# Editing a minibinder against a bacterial FMN-binding protein

The target is a bacterial pyridoxamine 5'-phosphate oxidase-related, FMN-binding protein.

Target sequence: MKEVVDFLMKSQIQYFATVGTDGKPKVRPFQLMMEEGGKLYFCTSNKKEVFKEVQKQPHVELCASGENFSWLRLKGKVVFSNELTLKAKVLEASPLVKSIYNSPDNPAFEVFYLADAVATIADFSGNPPRTYNL

Starting binder, 73 residues: QSRAERELEARRERSGRTFHYLVADILQDFQEGLVKEGLEAMGALYRYYMDNPELFPGNEDAEEVQKRWEALQ

Co-folded model of the target and the binder:
């Protein structure tokens, strides 16, 4: 867990892949907001296509680049969280994101984590990829 | 050089990467027809950097930030 969180926090930007409502691959930048209780939290707006996409197919994968030509892949199942205390923590994790939504009870603001998450970290060292069951 | 300068540079780098992510996300909003939401979000980013100019990527002045925001109107 610590190695995965450190990697994602250092990379700052993750490329989040979904199955589109048309059944075709879709991808866009996302950012890990925080780790809490062994869960990796992200946020989005419920007005976006990505929200509709994960409602239809919640199994997703993201990729991030690291130092020394390393990369991380993280797959799992999107689970939305409605708890206002948690959503407030997510907003406090990023002042820029908070500037957009202002309040955890903003009706468009959605927070989620990946259930049954599996991460791999790979590079060109010759060592096998490392696997983390989260 | 100094510890304080390195810490500010690190904060600026983190702020810049989050800004880049959010701009890309806002541009996607426009492609999806979420024009009001995209404009409101860009205005929020502009206001944030007006209030925190030391965190703007590249340490550019407020006038440059204003020009980028106006280009989206």
């Amino acid at each position: 867990m610590k190695e995965v969180v450190d990697f994602l926090m250092k990379s700052q930007i993750q490329y989040f892949a979904t199955v589109g409502t048309d059944g075709k691959p879709k991808v866009r930048p996302f950012q890990l907001m925080m780790e809490e209780g062994g869960k990796l939290y992200f946020c989005t707006s419920n007005k976006k296509e990505v929200f509709k996409e994960v409602q239809k197919q919640p199994h997703v994968e993201l990729c991030a680049s690291g130092e020394n030509f390393s990369w991380l892949r993280l797959k799992g199942k999107v689970v939305f969280s409605n708890e206002l205390t948690l959503k407030a923590k997510v907003l406090e994790a990023s002042p820029l994101v908070k500037s957009i939504y202002n309040s955890p009870d903003n009706p468009a603001f959605e927070v989620f984590y990946l259930a049954d998450a599996v991460a791999t970290i790979a590079d060109f060292s010759g060592n096998p990829p490392r696997t983390y069951n989260l | 050089q100094s510890r304080a300068e390195r810490e500010l540079e690190a904060r600026r780098e983190r702020s810049g990467r989050t800004f880049h992510y959010l701009v890309a996300d806002i541009l996607q909003d426009f492609q999806e027809g979420l024009v009001k939401e995209g404009l409101e979000a860009m205005g929020a980013l502009y206001r944030y950097y007006m209030d925190n100019p030391e965190l703007f990527p590249g340490n550019e002045d407020a006038e440059e930030v204003q020009k980028r925001w106006e280009a989206l109107q």

The site includes a hydrophobic helical patch (target P95, L96, V97 and I100), a stretch from P29 to Q31 with Q12 and I13 nearby, and a charged run of K47, K48 and E49. The binder meets it with helix 1, helix 2 and the loop between them.

The structures and binding outcomes described here are all computed, not measured. Each mutant is made from and compared with the best design so far, called the reference.

## Mutant 1: E32N

Binder E32, in helix 1, hydrogen-bonds to the backbone of target E49 and rests against that residue despite their like charges. What does neutral asparagine change?

Prediction: The mutant ranks about level with the reference, which stays. N32 only grazes target E49, so relief from repulsion may offset the lost hydrogen bond.

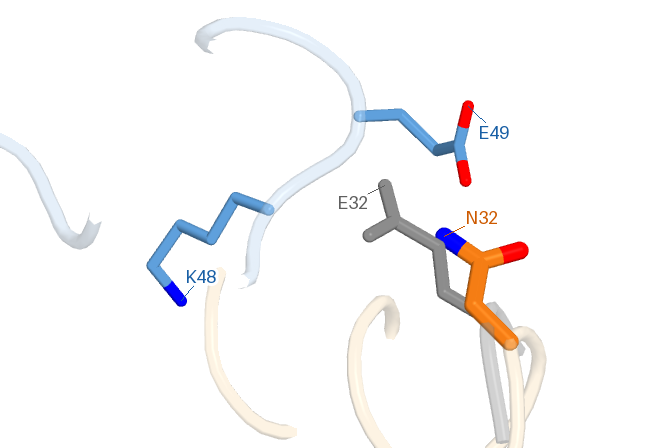
E32N with the old side chain in gray, the new one in orange, and target K48 and E49 in blue. In every panel, a dashed line is a polar contact in that particular model; the text goes by what most predictions agree on, which may be fewer bonds.

## Mutant 2: Y48M

Binder Y48, in helix 2, lies against target P95 and L96. How does methionine compare?

Prediction: Modelled binding is essentially unchanged, and the edit is not kept. M48 touches both residues and target S99, suggesting that a flexible hydrophobic chain can stand in for the ring. Binder F19 and F56 also replace Y49 against target L96.

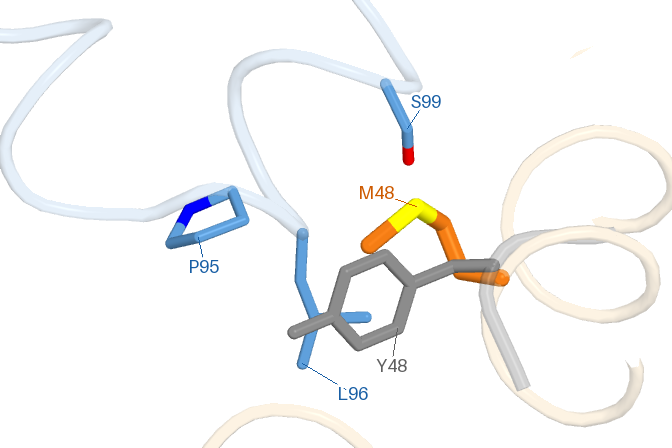
Y48M with target P95, L96 and S99.

## Mutant 3: L34I and E60P

Binder L34, in the loop, touches target K47 and K48, while binder E60, in helix 3, has no lasting target contact. What follows from isoleucine at 34 and proline at 60?

Prediction: The pair ranks far higher and becomes the reference. I34 touches only target K48, and P60 stays off the interface. Binder F19 replaces Y49 against target L96, and binder E37 loses its salt bridge to target K47. These contacts do not explain the gain. Proline might restrict the backbone usefully, but this mutant cannot separate the edits.

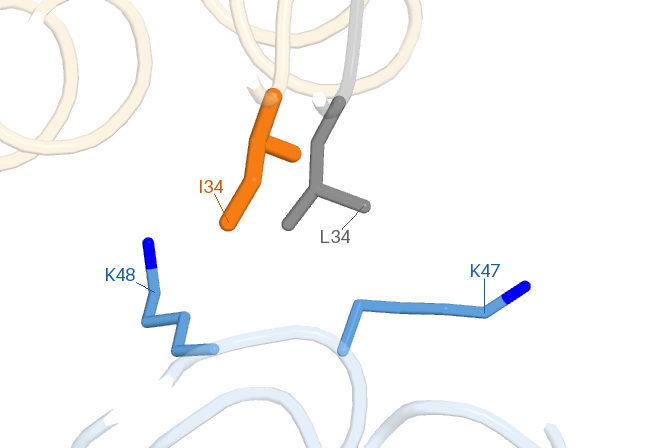
L34I with target K47 and K48.

## Mutant 4: F19M and D29K

In helix 1, binder F19 leans on target L96, and binder D29 forms a salt bridge with target K48. What if the ring becomes methionine and the acid becomes lysine?

Prediction: The mutant is far less likely to bind, by the model, and is dropped. No reliable bound arrangement emerges. Repulsion between binder K29 and target K48 is a plausible cause, though losing the ring may contribute.

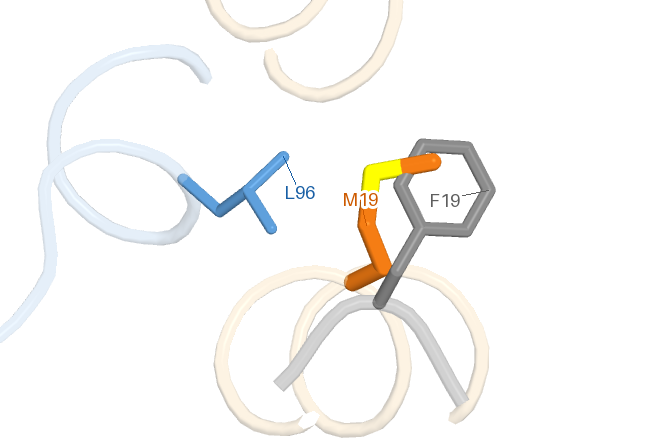
F19M, laid onto the reference pose, with target L96.

## Mutant 5: R17Y

Binder R17, in helix 1, sits against target Q12. How does tyrosine fare there?

Prediction: The two designs perform about equally in silico, so R17 stays. Y17 touches target Q12 and I13, and binder R14 and L45 gain contacts. However, binder I34 leaves target K48 and binder A44 leaves target I100, so the gains and losses may cancel.

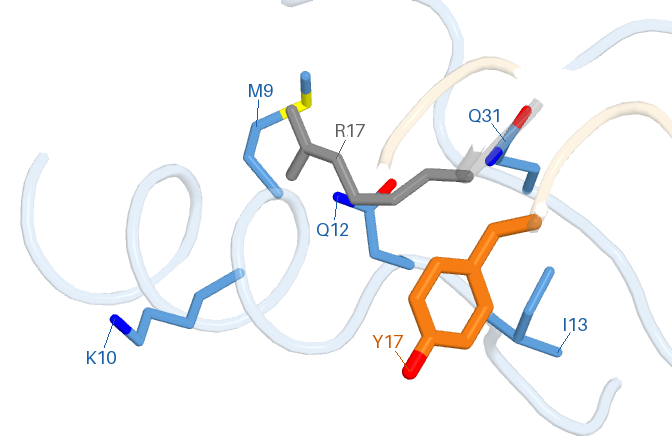
R17Y with target M9, K10, Q12, I13 and Q31.

## Mutant 6: Y21S and I34E

Binder Y21, in helix 1, spreads across target I13, P29, F30 and Q31, and binder I34 meets target K48 from the loop. What do serine and glutamate do in their places?

Prediction: The edits are predicted to weaken binding greatly and are discarded. S21 reaches only target Q31, while E34 brushes target K47 without forming a salt bridge. Losing the ring's broad coverage is a likely cost, although neither edit is tested alone.

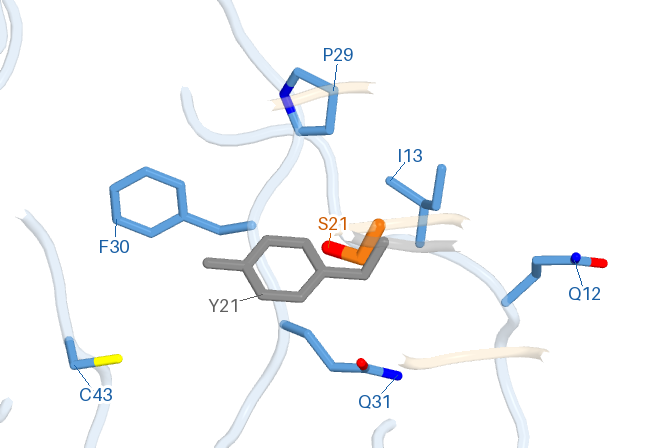
Y21S with target residues including I13, P29, F30 and Q31.

## Mutant 7: T18H and Y48M

Binder T18, in helix 1, hydrogen-bonds to target Q31 and touches target L96. Binder Y48 covers target P95 and L96. How does histidine at 18 combine with methionine at 48?

Prediction: The mutant ranks far lower, and the reference stands. The model cannot place it on the target with confidence. Since Y48M alone makes little difference in the starting design, suspicion falls on histidine, which may be too bulky for threonine's space.

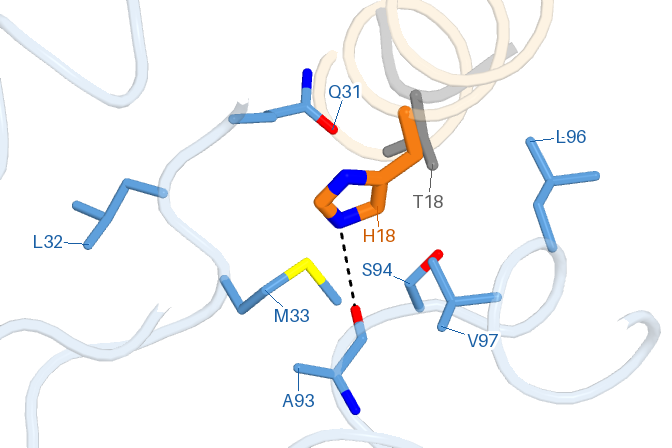
T18H with target residues including Q31, S94, L96 and V97.

## Mutant 8: E37L

Binder E37, in helix 2, now makes only glancing contact with target K47. What happens with leucine here?

Prediction: The mutant underperforms badly in silico and is set aside. It has no dependable pose, which the faint original contact does not explain. The acid may offer longer-range attraction to the target's lysines, or this position may need a polar side chain.

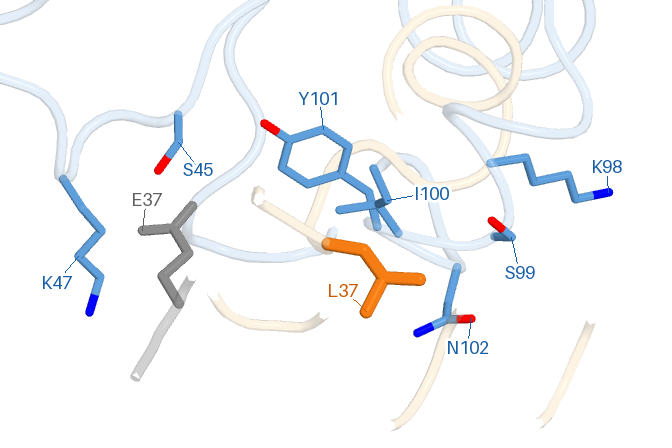
E37L, laid onto the reference pose, with target residues including K47, S99 and I100.

## Mutant 9: F19W and D29Q

Binder F19 contacts target L96, and binder D29 pairs with the charge of target K48. What comes of a larger ring and a neutral amide at these helix 1 positions?

Prediction: By the model, binding becomes much less likely, and neither edit is kept. W19 still meets target L96, and Q29 touches target K48 without a salt bridge. Both mutants that remove D29 fare poorly, which points to its charge, but both also alter F19.

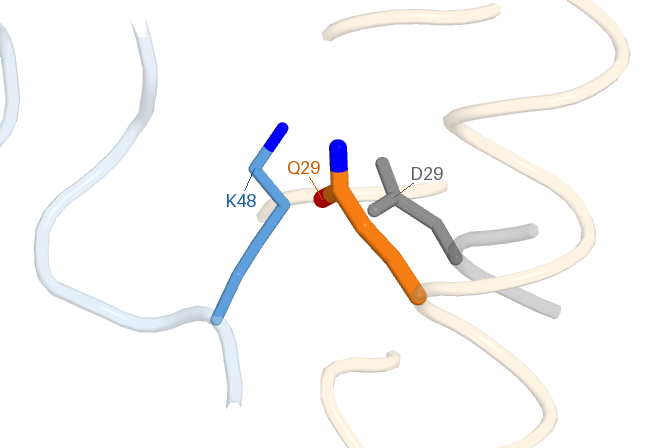
D29Q with target K48.

## Mutant 10: L22I

Binder L22, in helix 1, nestles among target L96, V97 and I100. Does its isomer isoleucine behave differently?

Prediction: The edit is predicted to weaken binding sharply, so L22 stays. I22 retains target L96 but loses V97 and I100. Branching closer to the backbone probably keeps it from filling the patch as leucine does.

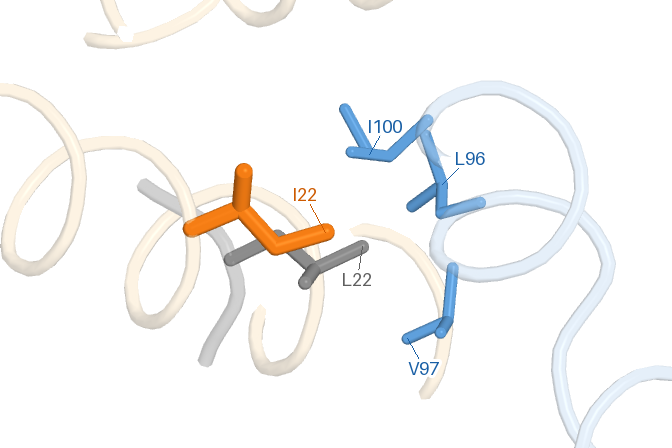
L22I with target L96, V97 and I100.

## Mutant 11: I26T

Binder I26 lies in helix 1 without a persistent target contact. What does the smaller, more polar threonine do?

Prediction: The mutant outperforms the reference in silico and replaces it. T26 also has no lasting target contact, but binder R17 now reaches target K10 and binder H20 reaches target Q12. The effect appears indirect, perhaps through a small change in how helix 1 sits.

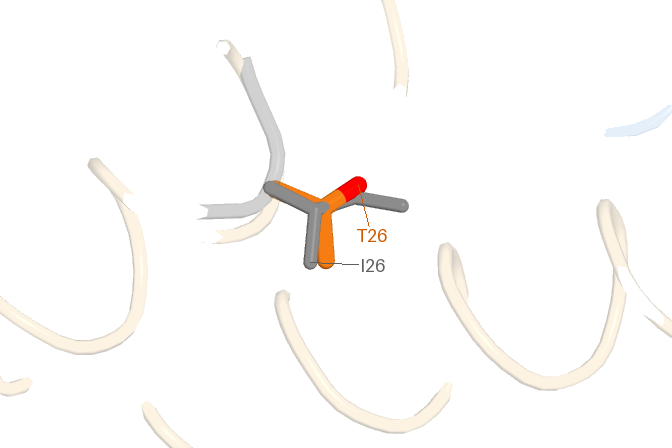
I26T, with no target residue near enough to draw.

## Mutant 12: E32M

Binder E32 still hydrogen-bonds to the backbone of target E49, close to its negative charge. How does nonpolar methionine do at this helix 1 position?

Prediction: It ranks far lower and is not carried forward. M32 rests on target E49 without the hydrogen bond. Contacts also shift along the helix, with binder H20 losing target Q12 and I13. Asparagine loses the same bond at no clear cost in the starting design, so polarity or these wider shifts may matter more.

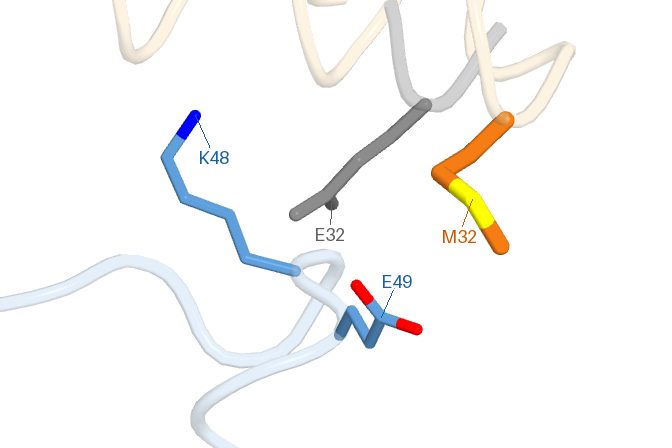
E32M with target K48 and E49.

## Mutant 13: A24V

Binder A24, in helix 1, sets its methyl group against target P29. What is the effect of the larger valine?

Prediction: The mutant is less likely to bind, by the model, and A24 remains. V24 hardly reaches target P29. Binder R17 loses target K10 and binder H20 loses target Q12 and I13, although binder Y21 picks up I13. The added bulk may nudge the helix out of a close fit.

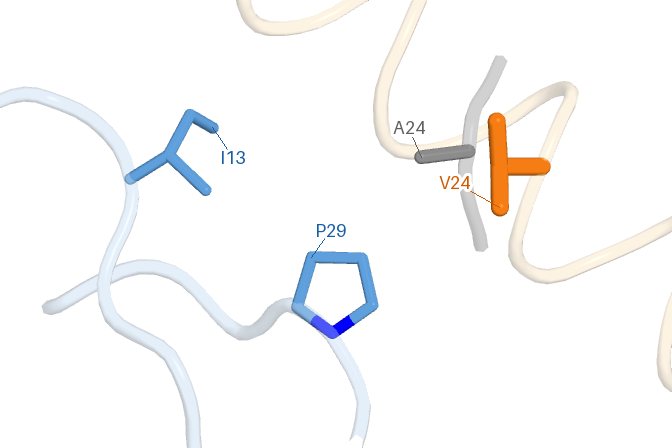
A24V with target I13 and P29.

## Mutant 14: L22V and Q28S

In helix 1, binder L22 contacts target L96, V97 and I100, and binder Q28 lies against target R28. What happens when both side chains are shortened?

Prediction: The pair ranks far below the reference and is dropped. Its placement on the target is uncertain. Valine branches near the backbone, as isoleucine does, so it may share that poor fit at 22, though Q28S could contribute.

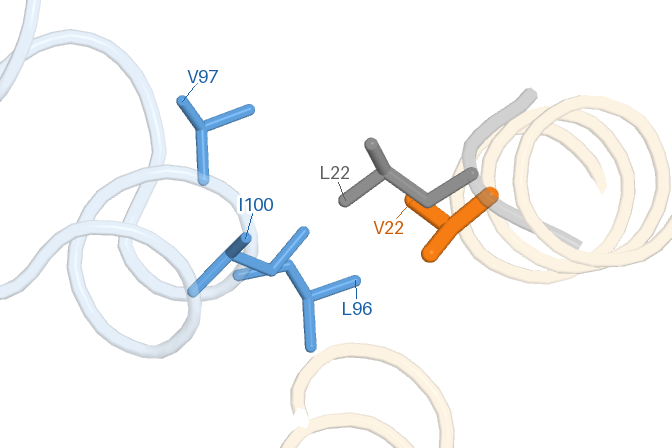
L22V with target L96, V97 and I100.

## Mutant 15: D51E

Binder D51, in helix 2, has no regular partner on the target. Does lengthening this acid by one carbon matter?

Prediction: The mutant underperforms by a wide margin in silico, so D51 stays. E51 finds no regular partner either. Binder R17 loses target K10, binder H20 loses target Q12, and binder Y21 gains target I13. These modest shifts leave the size of the drop unexplained.

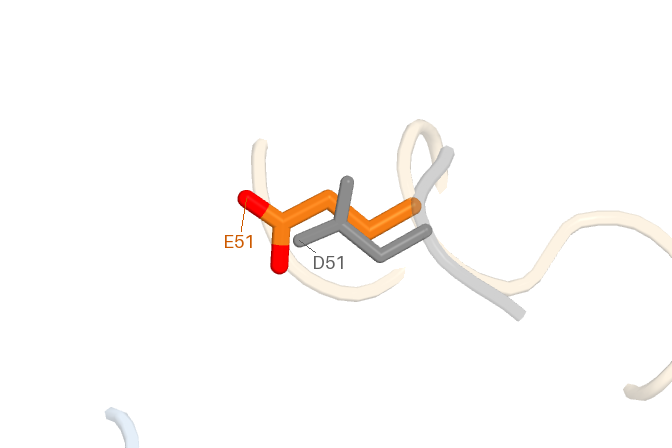
D51E, with no target residue close enough to show.

## Mutant 16: E32H and Y48V

Binder E32, in helix 1, bonds to the backbone of target E49, while binder Y48, in helix 2, covers target P95 and L96. How do histidine and valine compare?

Prediction: Together they are predicted to weaken binding substantially, and both are discarded. H32 touches target E49 without the hydrogen bond, and V48 keeps target L96 but misses P95. Binder I34 also leaves target K48. Either edit, or both, could be responsible.

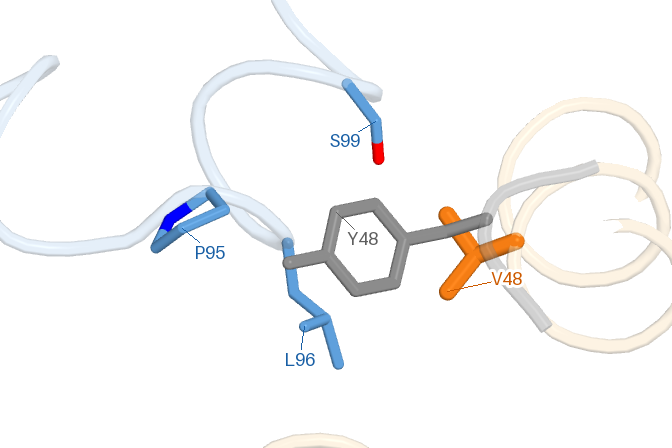
Y48V with target P95, L96 and S99.

## Mutant 17: I34L

In the current reference, binder I34 touches target K47 and K48 from the loop. What does returning to the original leucine do?

Prediction: The edit is predicted to strengthen binding and is kept. L34 meets the same lysines, and binder A41 loses target I100, so the contacts offer no clear reason. Leucine may suit the loop's shape better. This hints that E60P drives the gain in mutant 3, although the reference has since acquired I26T.

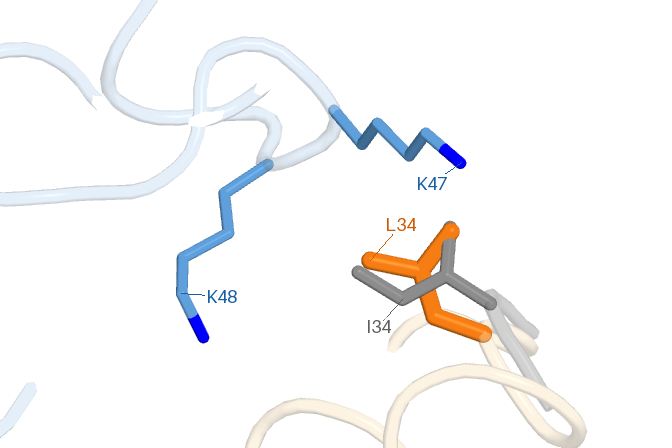
I34L with target K47 and K48.

## The final design

Mutant 17 is the overall best. It ranks far higher than the start and has a confidently predicted interface. Its only net edits are I26T and E60P, neither of which makes steady contact with the target.

Final sequence: QSRAERELEARRERSGRTFHYLVADTLQDFQEGLVKEGLEAMGALYRYYMDNPELFPGNPDAEEVQKRWEALQ

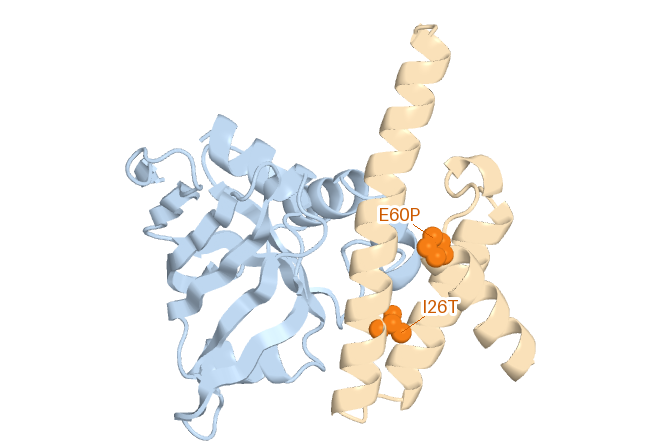
The final complex, with the target in pale blue, the binder in pale orange, and the side chains from I26T and E60P as orange spheres.

## What this target wants from a binder

At the hydrophobic patch, the predictions favor shape and reach. Binder L22 spans target L96, V97 and I100, supported by binder F19, A44 and Y48. Methionine is tolerated at 48 in the starting design. Along target P29 to Q31, the favored binder has a small hydrogen-bonding T18, a broad aromatic Y21 and a compact A24, while its R17 and H20 hold the region around target Q12.

At the charged run, the model favors a binder with acidic D25 and D29 facing target K48, leucine at 34, a polar residue such as glutamate at 32, and glutamate at 37. Away from the interface, it prefers designs carrying T26, D51 and P60.

The single edits argue against isoleucine at binder position 22, valine at 24, methionine at 32, leucine at 37 and glutamate at 51. With less certainty, the paired edits warn against enlarging T18, shrinking Y21, putting valine at 48, or removing the negative charge of D29.